# Varying a nanobody against a LAGLIDADG domain protein

The target is a homing endonuclease LAGLIDADG domain-containing protein from Thermofilaceae.

Target sequence: MSREPLRRVSYTERKSKKAEHGGVVQVCHFYPYTYSKKPEVSAVCPWSELVLFAESLGARLSGKRSLRVGDGVYKRLLVFGVVRERIRDPSKAGELREIVAGLDEYELHFWFAKFIAATERGRQALNRPARAFRVLYGLD

Starting nanobody, numbered sequentially along the chain: EVQLVESGGGLVQPGRSLTLSCAASGFTVEDNLMGWYRQAPGKQRELVAAILMRRIRYADSVKGRFTISRDNAKNSIYLQMNSLRPEDTALYYCAALDLPSFAEYWGQGTQVTVSS

Folding the sequences together gives this model.
């Protein structure tokens, strides 16, 4: 039996002036516990892409706008979302998914911890560790 | 205070080898993204090789010829450069990304010149 509770990921929508968004931008919210009131990370990432990745990892959609996932899936989704927001070419999303799926437990924990630590300084502080990720894995 | 000190540059003939060294102080190379970059005159600085934990990335132009390595006991990284070409002529920089502070640190650079 897992010692970790299920974690929650959900999204909200925000209006955008950019035509390529169809006037709507989706913001994914990562909650350390299913009952958490505040996300620990938020990232601009198409929900459909996050769901696709979660389903490839064995997770199921638990409502219209949420996922309840175990620790390992949660960490991968968070890393994916943070980096995805900072990729300008949307055609790279599949490559990013493959890279994050292939992280071993040590690499996954490293990036997850770095992104969590960065959020203490606000969303802009994620830019540098996300860039380091992109440089290392060839997504720059 | 964080410092990165490169050494090992020089003038070499094409086809020869050279080893660059970078000694770090003020942080641990084992725990950080470390890399070698180079800048030729009139060109933008470009990644040559990067290392984090067990993961290594090389620029396509140097794959199979250059090897990055890390010596945790000496808190240093190295770049072994084999089969050098005139196109490898550049000022080579050691770099670190200090993830807790999110600062980038660069050395002063060491010149590598490959010519007959």
């Amino acid at each position: 039996m897992s010692r970790e509770p299920l974690r929650r990921v959900s999204y909200t929508e925000r209006k955008s002036k950019k035509a390529e968004h169809g006037g709507v931008v989706q913001v994914c919210h990562f909650y350390p516990y299913t009952y958490s009131k505040k996300p620990e990370v938020s990232a601009v990432c198409p929900w459909s892409e996050l769901v696709l990745f979660a389903e490839s990892l064995g997770a199921r959609l638990s409502g219209k706008r949420s996922l309840r996932v175990g620790d390992g899936v949660y960490k991968r989704l968070l890393v994916f979302g943070v980096v995805r927001e900072r990729i300008r070419d949307p055609s790279k999303a599949g490559e990013l998914r493959e890279i994050v799926a292939g992280l071993d437990e040590y690499e996954l924990h490293f990036w997850f911890a770095k992104f969590i630590a960065a959020t203490e300084r606000g969303r802009q502080a994620l830019n540098r560790p996300a860039r380091a990720f992109r440089v290392l894995y060839g997504l720059d | 205070e964080v410092q990165l000190v490169e050494s090992g540059g020089g003038l070499v003939q094409p086809g020869r080898s050279l080893t660059l060294s970078c000694a770090a102080s003020g942080f641990t190379v084992e725990d950080n993204l470390m890399g070698w970059y180079r800048q030729a005159p009139g060109k933008q600085r470009e990644l040559v090789a990067a290392i984090l934990m067990r993961r290594i990335r090389y620029a396509d132009s140097v794959k199979g010829r250059f090897t990055i390595s890390r010596d945790n006991a000496k808190n240093s990284i190295y770049l072994q450069m084999n089969s050098l070409r005139p196109e490898d002529t550049a000022l080579y920089y050691c770099a670190a990304l200090d993830l807790p502070s999110f600062a980038e640190y660069w050395g002063q650079g060491t010149q590598v010149t490959v010519s007959s």

Every structure and every effect on binding here is a computational prediction, not a measurement.

## CDR3 and the target's arginines

Round 1 makes the mutation E104->D in the nanobody's CDR3, where the glutamate forms salt bridges with target R128 and R131. The variant outperforms the starting design in silico and becomes the incumbent, the design on which further mutations are made. Aspartate keeps both bridges, while binder F102 loses contact with target P129. The charge is unchanged, so the shorter side chain may simply hold it in a better position, though the contacts do not show this.

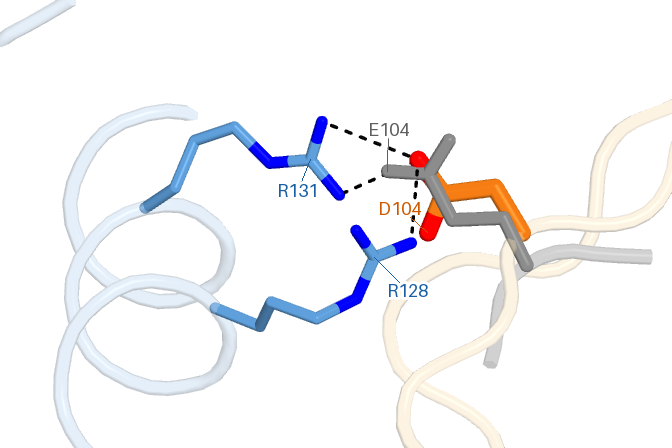
E104->D beside target R128 and R131, with the old side chain in gray, the new one in orange and target residues in blue. In every panel, a dashed line is a polar contact in that particular model; the description keeps to bonds found in a majority of the models.

Round 2 tries P100->L + F102->Y, also in CDR3. The proline has no consistent partner, while the phenylalanine rests against target R121 and makes a backbone hydrogen bond to target R128. Predicted affinity is higher, and both mutations are carried forward. Y102 keeps those contacts and adds a hydrogen bond to R121, L100 finds no consistent partner in this model, and binder D98 loses a salt bridge with target K114. The tyrosine hydroxyl may help, as may freeing the backbone from proline, but their effects cannot be separated.

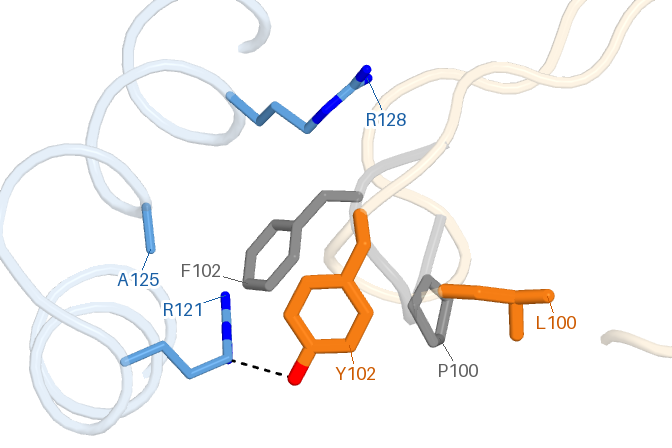
P100->L + F102->Y, shown with target R121, A125 and R128.

Round 3 applies D104->H to the binder aspartate that bridges target R128 and R131. This variant underperforms the incumbent in silico by a wide margin. Histidine makes only a hydrogen bond to R128, and although binder Y102 gains packing, binder L33 and M53 lose some. A mostly neutral ring is probably a poor substitute for a negative charge between two arginines.

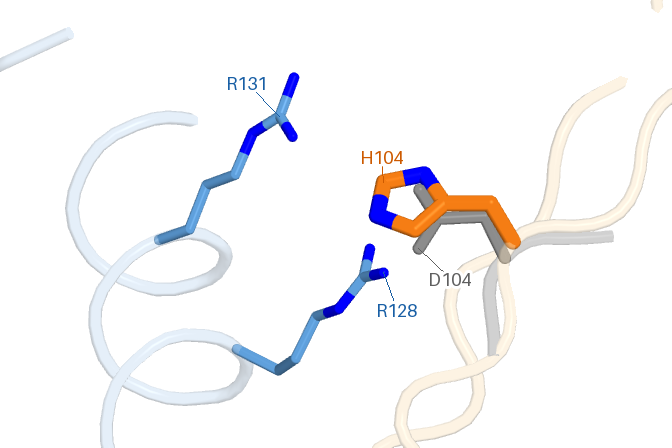
D104->H next to target R128 and R131.

## CDR2 and the hydrophobic patch with acidic edges

Round 4 moves to CDR2 with L52->F. The leucine sits against a hydrophobic cluster formed by target F110, W111 and L136. Predicted affinity is far lower. Phenylalanine touches the same residues, but neighboring binder M53 loses its contacts with F110 and W111. The larger, stiffer ring seems to crowd a surface that the two binder residues otherwise share.

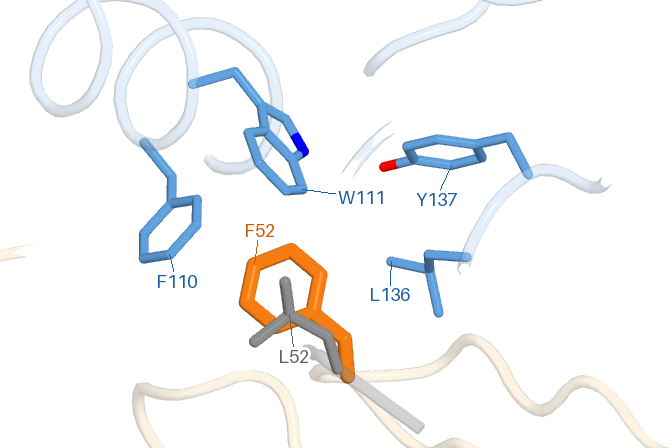
L52->F among target F110, W111, L136 and Y137.

In round 5, R57->F replaces a CDR2 arginine that hydrogen-bonds to the backbone of target V135, lies along target L136 and G138, and forms a salt bridge with target D140. In silico, the variant heavily underperforms the incumbent. Phenylalanine contacts only V135, and in CDR3 binder D104 loses its bridge to target R131. The likely problem is that an aromatic ring supplies neither arginine's charge nor its hydrogen bond donors.

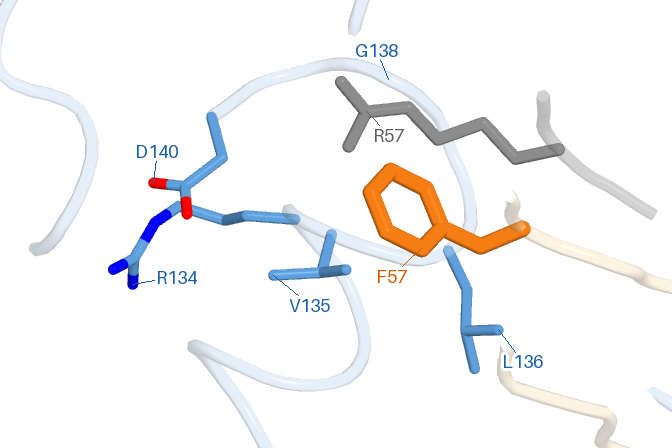
R57->F with target R134, V135, L136, G138 and D140.

Round 6 tests R55->L. This CDR2 arginine pairs with target E107 and leans on target L136 and Y137. The result is lower predicted affinity. Leucine spreads over target Y106, E107, F110, W111 and L136, but the salt bridge is gone, and binder M53 no longer touches Y106, E107 or W111. Much of the new packing thus appears to come at a neighbor's expense, leaving the lost charge pair uncompensated.

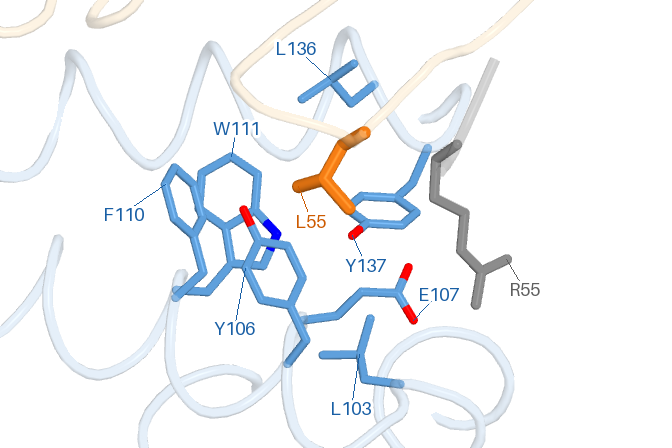
R55->L amid target Y106, E107, F110, W111, L136 and Y137.

Round 7 makes R57->G, removing the binder side chain that reaches target V135, L136, G138 and D140. The variant underperforms in silico. Glycine only grazes V135 and L136, and the nanobody shifts on the target, with binder L33 trading target A132 and L136 for F110. This suggests that the arginine helps fix the binder's orientation. The contacts do not explain why glycine costs less than phenylalanine.

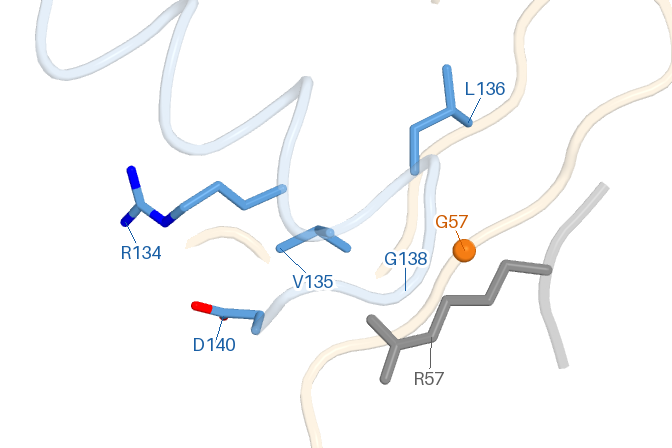
R57->G near target V135, L136, G138 and D140.

Round 8 introduces M53->G in CDR2, where methionine lies across target Y106, E107, F110 and W111. Predicted affinity falls below the incumbent's. Glycine retains just a glancing contact with Y106. A flexible, nonpolar side chain can mold itself to aromatic rings, and removing it probably leaves this patch poorly covered.

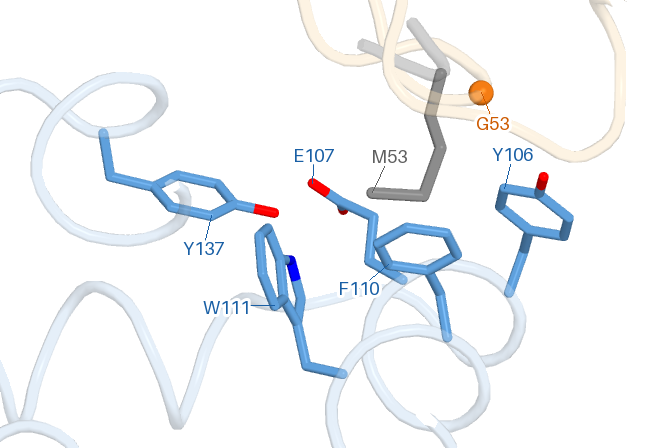
M53->G facing target Y106, E107, F110 and W111.

With R57->E, round 9 reverses the charge of the binder residue that bonds to target D140 and the backbone of target V135. Predicted affinity drops sharply. The nanobody cannot be placed reliably on the target, so there are no new contacts to interpret. Repulsion from D140 is a plausible cause, along with glutamate's inability to donate a hydrogen bond to the backbone.

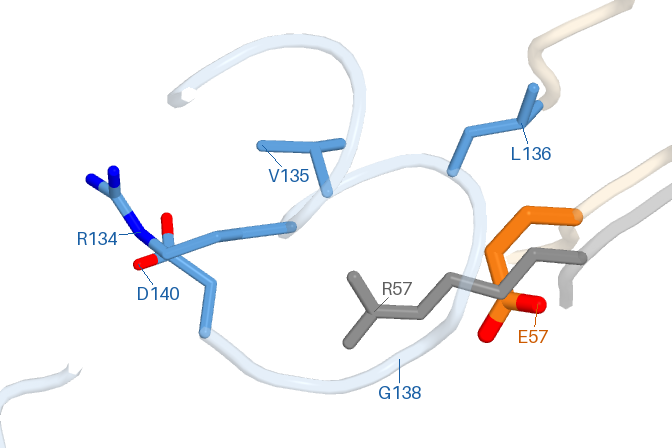
R57->E alongside target V135, L136, G138 and D140.

Round 10 tries L52->W at the binder leucine nestled against target F110, W111 and L136. The variant greatly underperforms in silico. No dependable binding arrangement emerges, so the reason is uncertain. Together with the phenylalanine result, however, it suggests that this site has too little room for an aromatic ring.

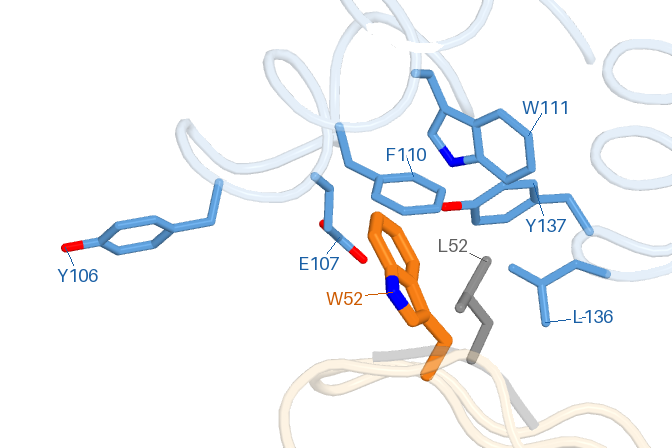
L52->W with target F110, W111, L136 and Y137.

## The loops along the target's R128 to D140 stretch

Round 11 makes D98->L in CDR3, where the incumbent's aspartate only brushes target R128. This variant outperforms in silico and becomes the new incumbent. L98 makes a backbone hydrogen bond to R128 and binder L97 now rests against that arginine, while binder Y102 gives up its own backbone bond to it. Because the new bond comes from the main chain, leucine probably acts indirectly, by changing how the loop settles.

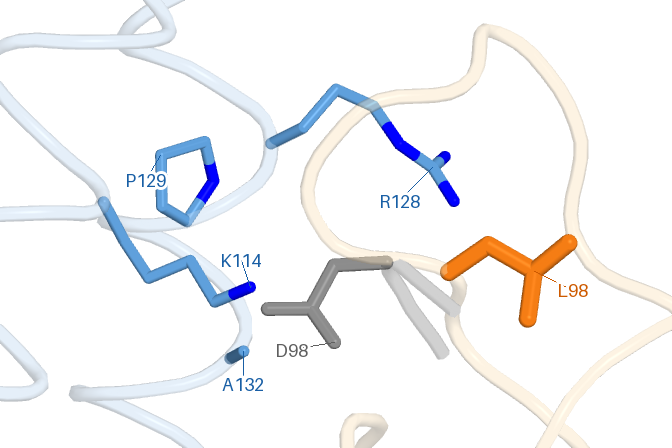
D98->L near target K114, R128, P129 and A132.

Round 12 tests R57->L in CDR2, where the arginine still engages target V135, L136, G138 and D140. Against the new incumbent, predicted affinity is much lower. Leucine scarcely reaches V135, L136 and G138, and binder R55 also loses its salt bridge with target E107. As with the other replacements here, the loss of arginine's polar bonds is the likely cause.

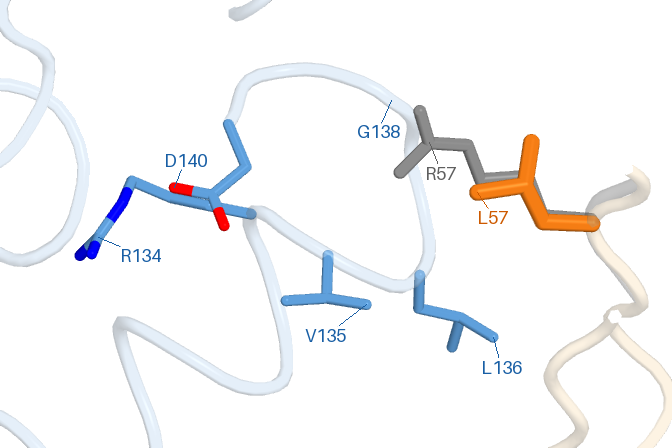
R57->L beside target V135, L136, G138 and D140.

Round 13 applies L98->W to the CDR3 leucine whose backbone bonds to target R128. In silico, it underperforms the incumbent severely. Tryptophan presses against target K114, R128, P129 and A132, but its backbone bond is absent and binder L97 comes away from R128, while binder Y102 regains its bond there. The bulky ring appears to undo the loop arrangement seen with leucine, despite touching more of the target.

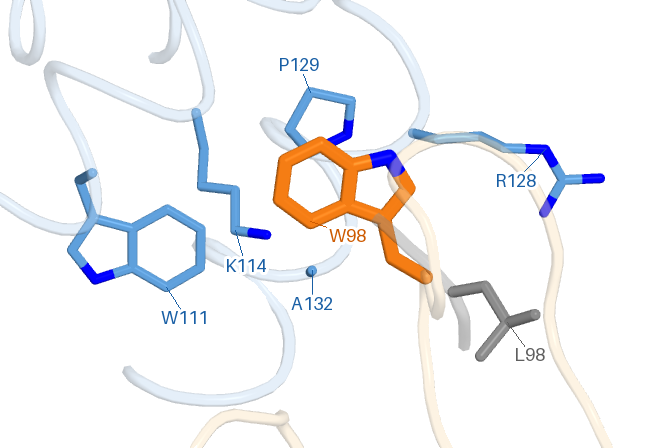
L98->W among target W111, K114, R128, P129 and A132.

In round 14, A103->R changes another CDR3 residue with a backbone hydrogen bond to target R128. Predicted affinity is essentially unchanged, and the incumbent stays. Arginine keeps that bond and adds no contact of its own, while binder L97 loses its packing against target R128 and A132. A position that interacts through its main chain may be fairly indifferent to its side chain.

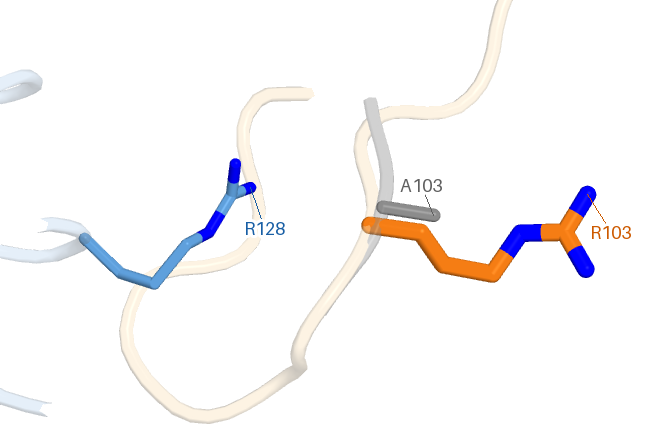
A103->R next to target R128.

Round 15 combines L52->I + A103->V. The CDR2 leucine contacts target F110, W111 and L136, and the CDR3 alanine's backbone bonds to target R128. The pair underperforms in silico. Both new residues keep these partners, but binder M53 and L99 lose target W111, and binder L100 loses target K114. Isoleucine and valine branch close to the backbone and could each nudge their neighbors, so neither can be blamed alone.

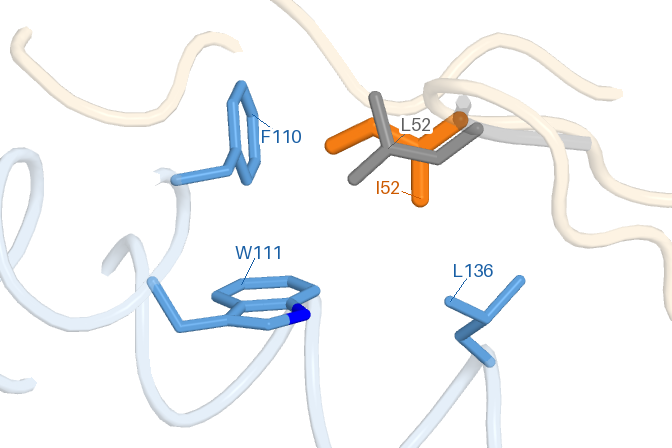
L52->I against target F110, W111 and L136.

Round 16 pairs L52->Y + R57->L in CDR2, changing the leucine on target F110, W111 and L136 and the arginine that bonds to target V135 and D140. Predicted affinity lands far below the incumbent's. The model gives no trustworthy placement for the nanobody. R57->L is already costly alone, and tyrosine may crowd position 52 as other aromatic residues seem to, but its share is unknown.

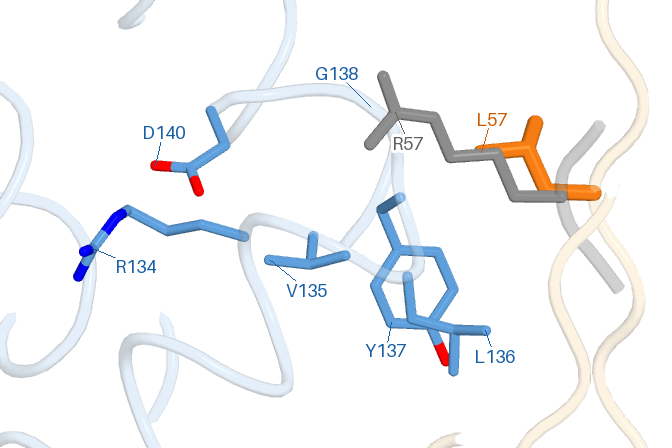
R57->L with target V135, L136, Y137, G138 and D140.

## The interface as a whole

The best design is the incumbent from round 11, carrying D98->L + P100->L + F102->Y + E104->D, all in CDR3. Its predicted affinity is far higher than that of the starting nanobody, and its interface is modelled with confidence.

Final sequence: EVQLVESGGGLVQPGRSLTLSCAASGFTVEDNLMGWYRQAPGKQRELVAAILMRRIRYADSVKGRFTISRDNAKNSIYLQMNSLRPEDTALYYCAALLLLSYADYWGQGTQVTVSS

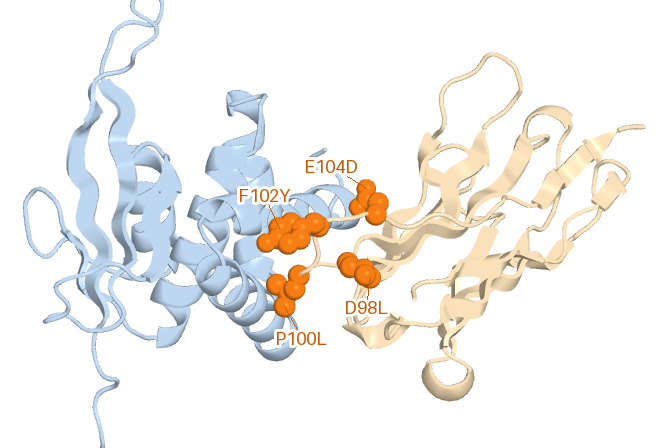
The final complex, with the target in pale blue, the binder in pale orange and the side chains that differ from the start as orange spheres.

In CDR2, the predictions favor nonpolar side chains of moderate size flanked by positive charges. Binder L52 and M53 together cover target Y106, F110, W111 and L136, and L33 from CDR1 extends the packing to target A132 and V135. Binder R54, R55 and R57 pair with target D104, E107 and D140, respectively. Every replacement tried for R57 lowers predicted affinity, whereas the roles of L33 and R54 rest on modelled contacts alone.

In CDR3, they favor an acid at binder position 104, preferably aspartate, facing target R128 and R131. Leucine is the best residue tried at binder position 98, where its backbone joins those of S101 and A103 in bonding to target R128. Binder L97, L99 and L100 supply packing, with L100 lying on target K114, A117 and A118 in the final model. Binder Y102 is not among that model's main contacts, and its benefit is seen only together with L100.

The predictions argue against aromatic residues at binder position 52, tryptophan at 98, glycine at 53, and giving up the charges at 55, 57 or 104. They also favor judging a mutation by its neighbors, since a side chain that touches more of the target can still displace contacts that matter more.